The target is a Cupin 2 conserved barrel domain-containing protein from Actinomycetota: METKDLRDLVRFAEEGPRHGTVFESAHLWSEVVCLDRAQELGPIADPDSDGLCLLLAGQVAVQVGRGRRRLGQWGTVLVPAGSELTIRNASIEPAVILLVAAPPPTPRPISE

The starting binder is a 121-residue nanobody: EVQLVESGGGLVQPGGSLTLSCAASGFTFSVSSMAWYRQAPGKKRELVAGINGAGTTSYMDSVKGRFTISRDNAKNSVYLQMNSLRAEDTAVYYCARVSPGPGGIVLEVHWGQGTLVTVSS

Predicted starting complex, target first:
């Protein structure tokens, strides 16, 4: 049995978002993304995986494809395979996000 | 801890084929994302092919149709089948365990030692 306390993965840096891998299995991948004020993640897309974005702390603006929404704690959004995701922390409070993908993201060449 | 040992590099003529192998140990191979990178002299190291734990693959455009990445979880091994080789494929090839982020962006890499592939007449 593998367990983690996600609080042990919570890190922030001025230079950009911090990522911490939670679990990766053959069918599921997960990480914690930490966004300090004014930081953002994306735009990114995974052509082969559906994603789940769950806000654990703070507030963020999310865009999935053409859709835009603000999320607070416990807010979730489905990111269908191939949809572009952007997450932006426009508040002064830190944001902590759990990202899950199924299947795991495929490592991809840059600039291809 | 993490150990990646490449083999199969060598000298081959243009149009020829090689199979690279990578033996992995020190981590749970079957669920890990793996990749082959290459570095030609004076060039940056670039991801050539990637494979996730479910066996889904990706390739750089210049090798699509010519190269095939595969894995054998029973043998803790990753392979790169390289066909129709060209002079521009000359490089040191590295097996890597990778930590993919969202969208497949590689966040962390553990490198093997590399194996040289030379494509020359």
């Amino acid at each position: 049995m593998e367990t983690k306390d996600l609080r042990d993965l919570v890190r922030f840096a001025e230079e950009g978002p911090r990522h911490g891998t939670v679990f990766e299995s053959a069918h599921l991948w997960s990480e914690v993304v930490c966004l300090d004020r004014a930081q953002e993640l994306g735009p990114i897309a995974d052509p082969d995986s559906d994603g789940l974005c769950l806000l654990l702390a703070g507030q963020v603006a999310v865009q999935v494809g053409r859709g835009r929404r603000r999320l607070g704690q416990w807010g979730t959004v489905l990111v269908p395979a191939g949809s572009e995701l952007t997450i932006r922390n426009a508040s002064i409070e830190p944001a902590v996000i759990l990202l899950v993908a199924a299947p795991p993201p495929t490592p991809r060449p840059i600039s291809e | 801890e993490v150990q990646l040992v490449e083999s199969g590099g060598g000298l081959v003529q243009p149009g020829g084929s090689l199979t690279l192998s990578c033996a992995a140990s020190g981590f749970t191979f079957s669920v890990s994302s793996m990749a082959w990178y290459r570095q030609a002299p004076g060039k940056k190291r670039e991801l050539v092919a990637g494979i996730n734990g479910a066996g889904t693959t990706s390739y750089m455009d210049s090798v699509k149709g010519r190269f095939t990445i595969s894995r054998d979880n029973a043998k803790n091994s990753v392979y790169l089948q390289m066909n129709s080789l060209r002079a521009e494929d000359t490089a040191v090839y590295y097996c890597a365990r990778v930590s993919p982020g969202p969208g497949g962006i590689v966040l962390e890499v553990h490198w093997g030692q590399g194996t040289l592939v030379t494509v020359s007449s």

Residues are numbered sequentially along each chain, not by an antibody scheme. The site combines strand residues of the target, including His19, Trp29 and Glu31, with a proline-rich loop running from Pro103 to Ile110. The binder's CDR2 and nearby framework lie along this loop, while CDR3 meets both loop and strands. However plausible, all structures and binding effects described here are computed, not measured. Each trial modifies the parent, the best design so far.

## Trial 1: Position 102

With tryptophan in place of the binder's Pro102, binding is predicted to be much stronger. In CDR3, proline rests against target Trp29, Glu31, Ile44 and Leu99. Tryptophan hydrogen-bonds to the target's Ile44 backbone and reaches its Asp46, Asp50, Gly51, Val79, Leu85 and Ala101, suggesting that the large indole fills a mostly nonpolar pocket. This variant becomes the parent.

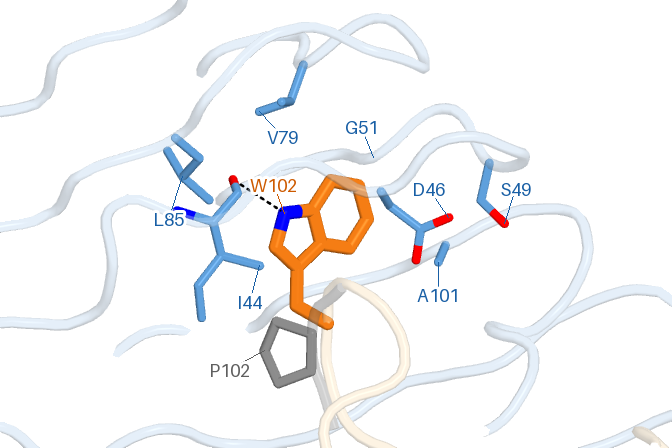
Tryptophan (orange) in place of Pro102 (gray), with target residues including Ile44, Val79 and Leu85 (blue). Each close-up shows one of several predicted models, with close polar atoms joined by dashes; the discussion ignores those that don't recur across predictions.

## Trial 2: Positions 31 and 50

With isoleucine in place of Val31 and tyrosine in place of Gly50, estimated affinity falls far below the parent's. Tyrosine gains contact with target Thr106 and Pro107, but position 31 leaves target Ser25, and binder Ser33, Leu47 and Asn52 lose loop contacts. Added bulk may displace the loop.

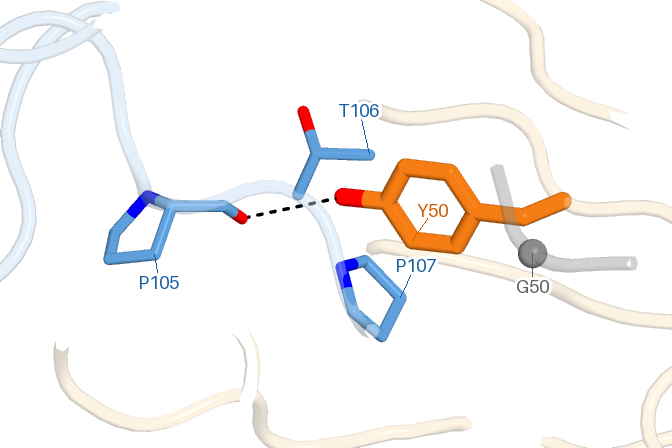
Tyrosine in place of Gly50, with target Pro105, Thr106 and Pro107.

## Trial 3: Positions 51, 57, 58 and 102

Tyrosine in place of Ile51, valine of Thr57, tryptophan of Ser58 and serine of Trp102 give, by the model's reckoning, a much weaker binder. Positions 51 and 57 remain peripheral, while Trp58 lies against target Arg108 and Pro109. Ser102 only grazes the pocket, whose emptying is a likely, though not isolated, cause.

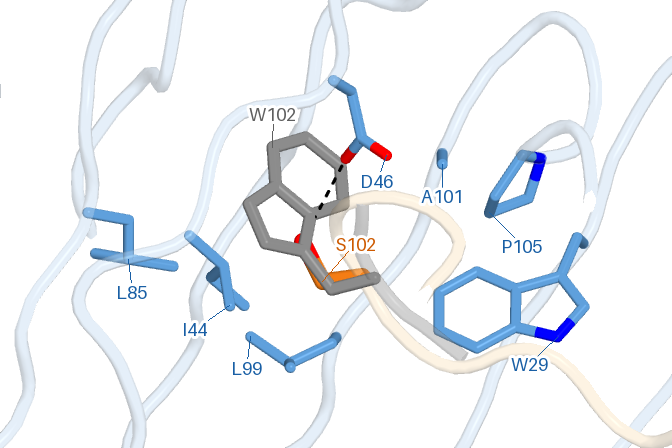
Serine in place of Trp102, with target Trp29, Ile44 and Leu85.

## Trial 4: Positions 51, 100, 104 and 107

Modelling suggests that phenylalanine in place of Ile51, arginine of Pro100, leucine of Gly104 and tyrosine of Leu107 cost much affinity. In the parent, the backbones of Pro100 and Gly104 hydrogen-bond to target Trp29 and Arg108, respectively. The variant cannot be placed reliably, so a distorted CDR3 is only conjecture.

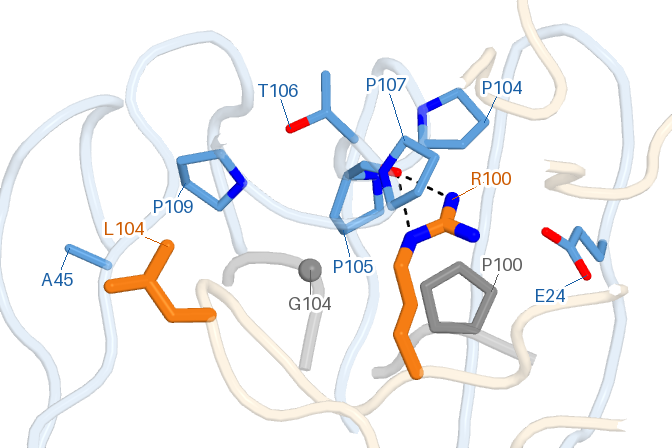
Arginine and leucine in place of Pro100 and Gly104, with target Glu24, Ala45 and Pro107.

## Trial 5: Positions 50, 58, 59 and 105

Isoleucine in place of Gly50, glycine of both Ser58 and Tyr59, and aspartate of Ile105 are expected to weaken the complex greatly. Glycine lacks the hydroxyl that links Ser58 to the target's Pro107 backbone, but the variant's arrangement is too uncertain to establish a cause.

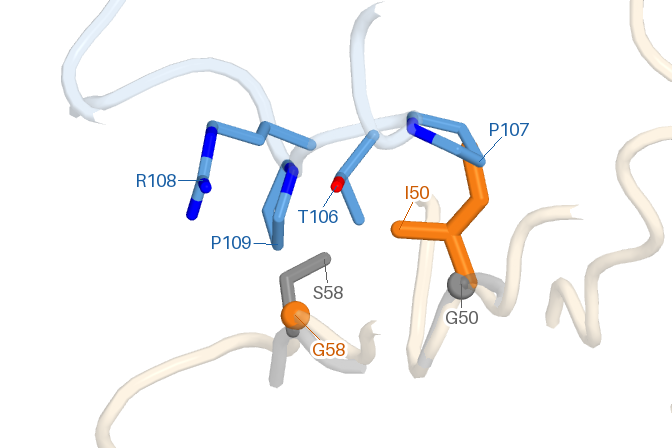
Glycine and isoleucine in place of Ser58 and Gly50, overlaid on the parent's pose beside target Thr106 to Pro109.

## Trial 6: Positions 51, 54, 56 and 105

With lysine in place of Ile51, tyrosine of Ala54, serine of Thr56 and valine of Ile105, the predicted interaction is strengthened. Where alanine scarcely reaches target Ala26, tyrosine spreads from CDR2 over target Glu24, Ser25, Ala26 and Pro104. Ser56 hydrogen-bonds to target Thr106, Val105 meets target Ile44, and Lys51 stays marginal. The broader coverage may outweigh losses such as the bond from Pro100 to target Trp29. The substitutions share the credit, and all are carried forward.

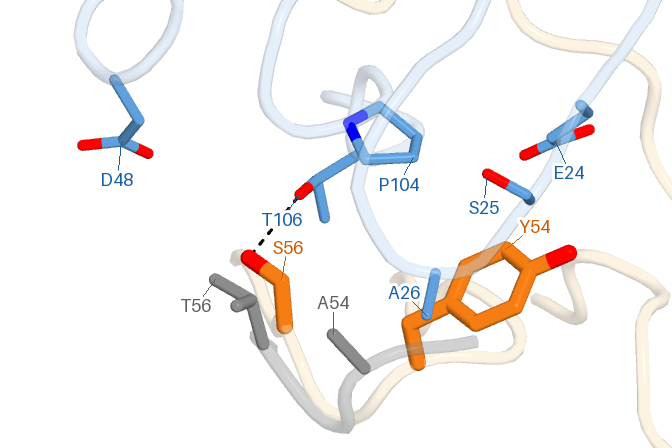
Tyrosine and serine in place of Ala54 and Thr56, with target Glu24, Ala26, Pro104 and Thr106.

## Trial 7: Positions 54 and 104

Predicted binding is much weaker with asparagine in place of Tyr54 and leucine in place of Gly104. No dependable complex emerges. Losing the aromatic surface could matter, as could crowding the backbone link between position 104 and target Arg108.

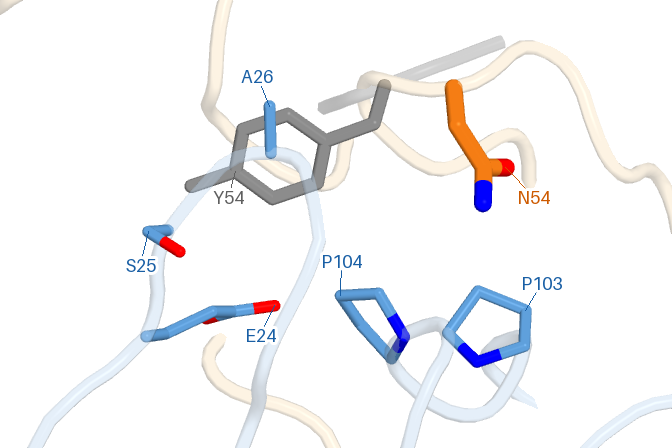
Asparagine in place of Tyr54, with target Glu24, Ser25, Ala26 and Pro104.

## Trial 8: Positions 59, 100, 103 and 104

Affinity with isoleucine in place of Tyr59, leucine of Pro100, glutamate of Gly103 and alanine of Gly104 is estimated to be far lower. The binder's placement is unresolved. Proline restricts a backbone and glycine permits unusual turns, so replacing them may reshape CDR3 around Trp102.

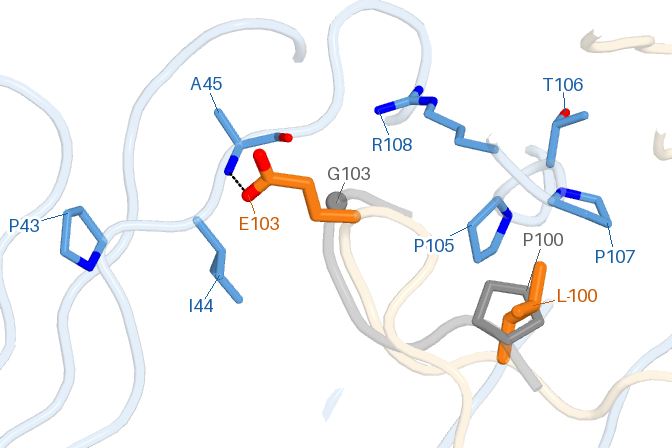
Glutamate and leucine in place of Gly103 and Pro100, with target Ile44, Pro107 and Arg108.

## Trial 9: Positions 58, 59, 98 and 100

The model rates a variant with methionine in place of Ser58, glutamate of Tyr59, threonine of Val98 and asparagine of Pro100 a much weaker binder. The parent's Val98 and Pro100 lie against target Pro107. Polar replacements may suit that ring poorly, although no trustworthy structure confirms this.

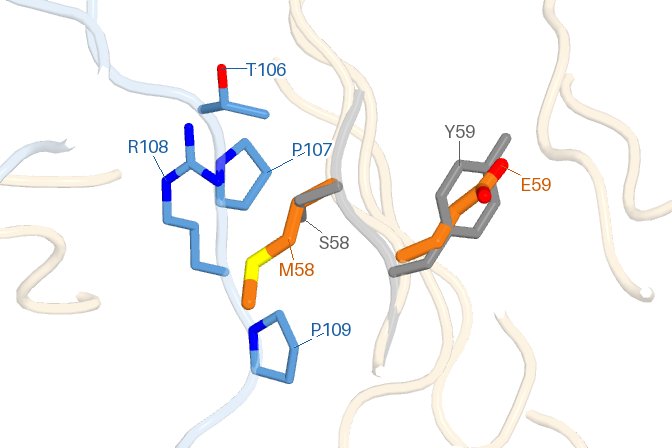
Methionine and glutamate in place of Ser58 and Tyr59, overlaid on the parent's pose beside target Thr106 to Pro109.

## Trial 10: Position 102

With valine in place of Trp102, modelling indicates a large loss of affinity. Valine still touches target Ile44 and Leu99, and its backbone bonds to target Glu31, but contacts with target Trp29, Asp46, Gly51, Val79, Leu85 and Ala101 disappear. This isolated substitution implies that the pocket needs size as well as hydrophobicity.

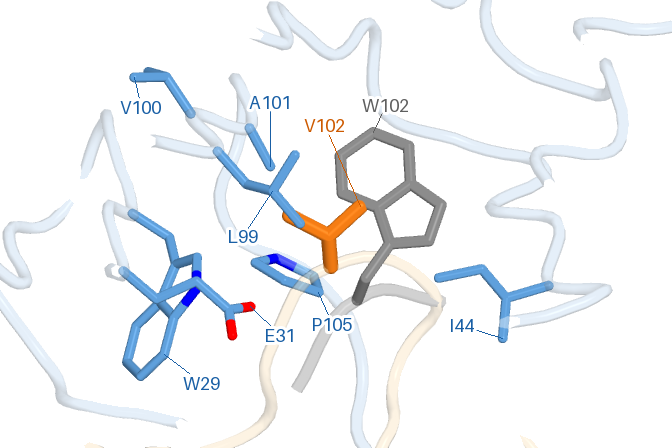
Valine in place of Trp102, with target Trp29, Glu31, Ile44 and Leu99.

## Trial 11: Positions 52 and 107

Aspartate in place of Asn52 and arginine in place of Leu107 are expected to weaken the complex. Arginine keeps contact with target His19 and adds a salt bridge to target Glu31. However, hydrogen bonds from position 52 to the target's Pro105 backbone and from Ser56 to target Thr106 are lost. Aspartate's side chain cannot donate to a backbone carbonyl, which may outweigh the new ion pair.

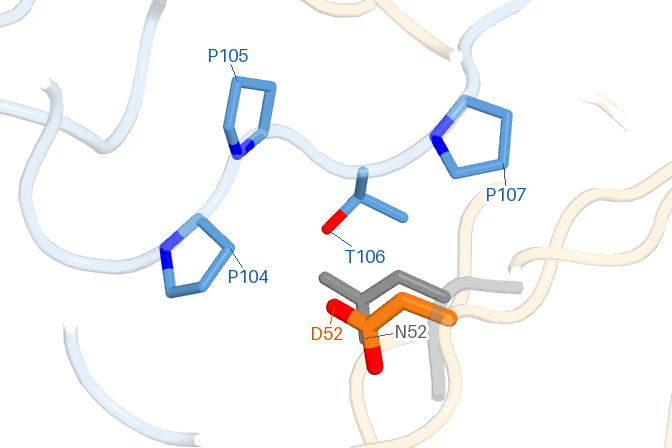
Aspartate in place of Asn52, with target Pro104 to Pro107.

## Trial 12: Positions 54 and 58

With methionine in place of Tyr54 and asparagine in place of Ser58, the computed interaction is weakened. Asn58 extends hydrogen bonding from target Pro107 to Thr106 and Arg108, but Met54 retains only target Ala26 from the tyrosine's patch. The extra polar contacts apparently fail to offset the lost aromatic packing.

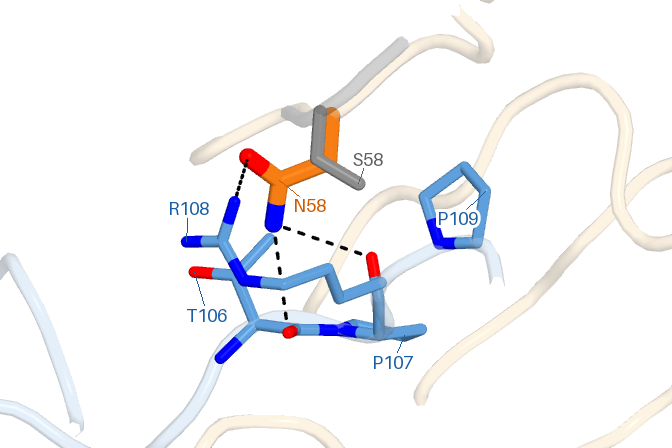
Asparagine in place of Ser58, with target Thr106 to Pro109.

## Trial 13: Positions 33 and 104

Binding with tyrosine in place of Ser33 and aspartate in place of Gly104 is predicted to be much weaker. The small original residues adjoin target Pro107 and Arg108, respectively. Larger ones may not fit, though the variant's geometry remains uncertain.

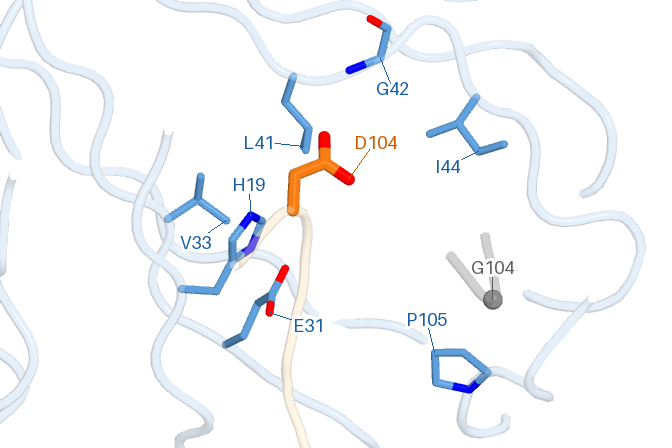
Aspartate in place of Gly104, overlaid on the parent's pose with target His19, Glu31 and Ile44.

## Trial 14: Positions 54, 100, 106 and 107

With glycine in place of Tyr54, arginine of Pro100, tyrosine of Val106 and glutamate of Leu107, estimated affinity is far below the parent's. The original side chains cover target His19, Glu24 to Ala26, Pro104 and Pro107. Without a credible pose, the loss cannot be traced to particular contacts.

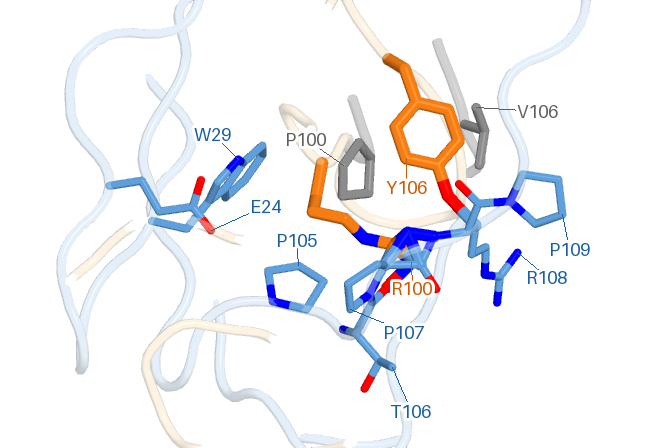
Arginine and tyrosine in place of Pro100 and Val106, with target Glu24, Trp29 and Pro107.

## Trial 15: Positions 51, 56, 100 and 108

Isoleucine in place of Lys51, asparagine of Ser56, arginine of Pro100 and tyrosine of Glu108 yield a much weaker binder in the model. Its contacts cannot be assigned reliably. Ser56 and Pro100 are the more direct suspects, since they engage target Thr106 and Pro107 in the parent.

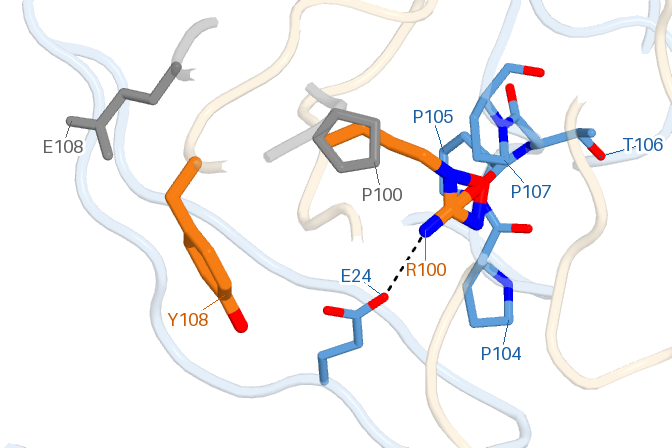
Arginine and tyrosine in place of Pro100 and Glu108, with target Glu24 and Pro104 to Pro107.

## Trial 16: Positions 58 and 105

Modelling suggests that the binder gains affinity with tryptophan in place of Ser58 and methionine in place of Val105. Trp58 gives up serine's hydrogen bond to target Pro107 but covers target Pro109 as well as Arg108, while position 105 shifts from target Ile44 to Ile110. Broader packing along the loop's end plausibly explains the joint gain, and both substitutions enter the parent. Trp58 also occurs in trial 3, so that loss probably stems from its companions.

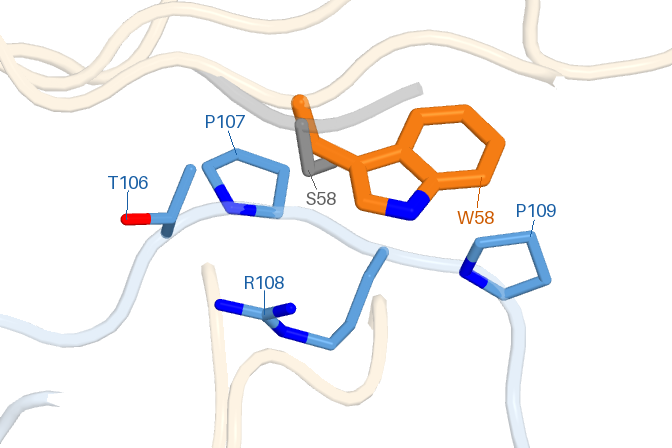
Tryptophan in place of Ser58, with target Thr106 to Pro109.

## Trial 17: Position 52

Tyrosine in place of Asn52 is expected to weaken the complex greatly. Asparagine hydrogen-bonds to target Thr106 and the backbone of target Pro104 and Pro105, whereas tyrosine merely rests against target Thr106 and Pro107. Binder Leu47, Tyr54 and Ser56 also lose contacts, suggesting that the compact amide helps seat the loop.

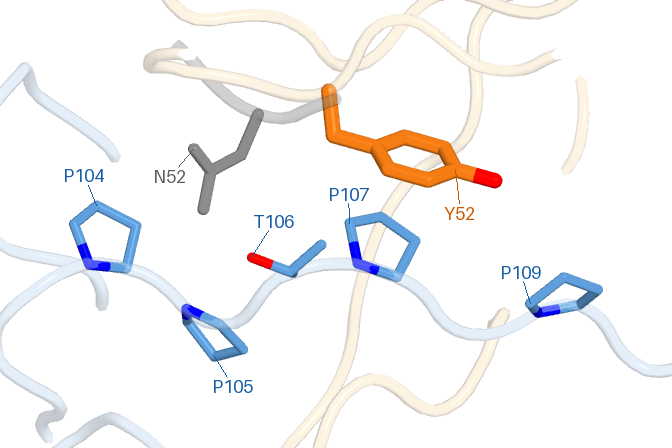
Tyrosine in place of Asn52, with target Pro104 to Pro107.

## The resulting design and the target's preferences

The best design overall comes from trial 16: EVQLVESGGGLVQPGGSLTLSCAASGFTFSVSSMAWYRQAPGKKRELVAGKNGYGSTWYMDSVKGRFTISRDNAKNSVYLQMNSLRAEDTAVYYCARVSPGWGGMVLEVHWGQGTLVTVSS

It differs from the start by Lys51, Tyr54, Ser56, Trp58, Trp102 and Met105. It is predicted to bind much more strongly, and its interface is modelled with confidence.

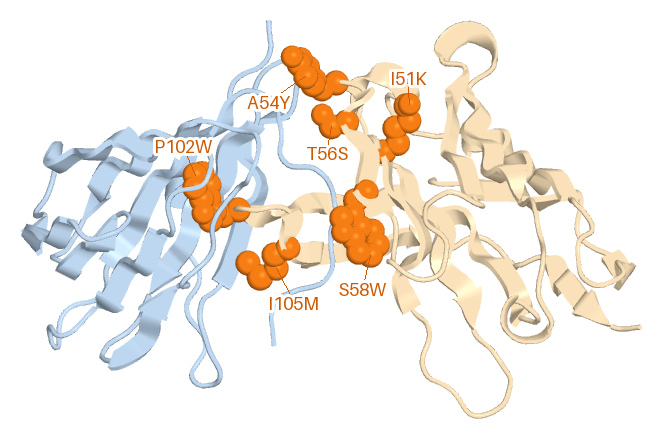
The final complex, with the target pale blue, the binder pale orange and the substituted side chains as orange spheres.

The predictions most clearly favor tryptophan at binder position 102, filling the pocket lined by target Trp29, Ile44, Val79, Leu85 and Leu99, and asparagine at 52, a compact hydrogen-bond donor to the proline-rich loop. Single substitutions support both. Combined substitutions favor an aromatic at 54, a small hydroxyl at 56, and large nonpolar side chains at 58 and 105 against target Arg108 to Ile110.

The predictions disfavor small residues at 102 and a bulky ring at 52, and more tentatively an acid at 52 or added bulk at 33 and 50. They also favor keeping the binder's Pro100 and Gly104: neither is tested alone, but every variant replacing either lacks a reliable pose. This target appears to want a filled pocket and a closely held loop, with the shape of CDR3 preserved.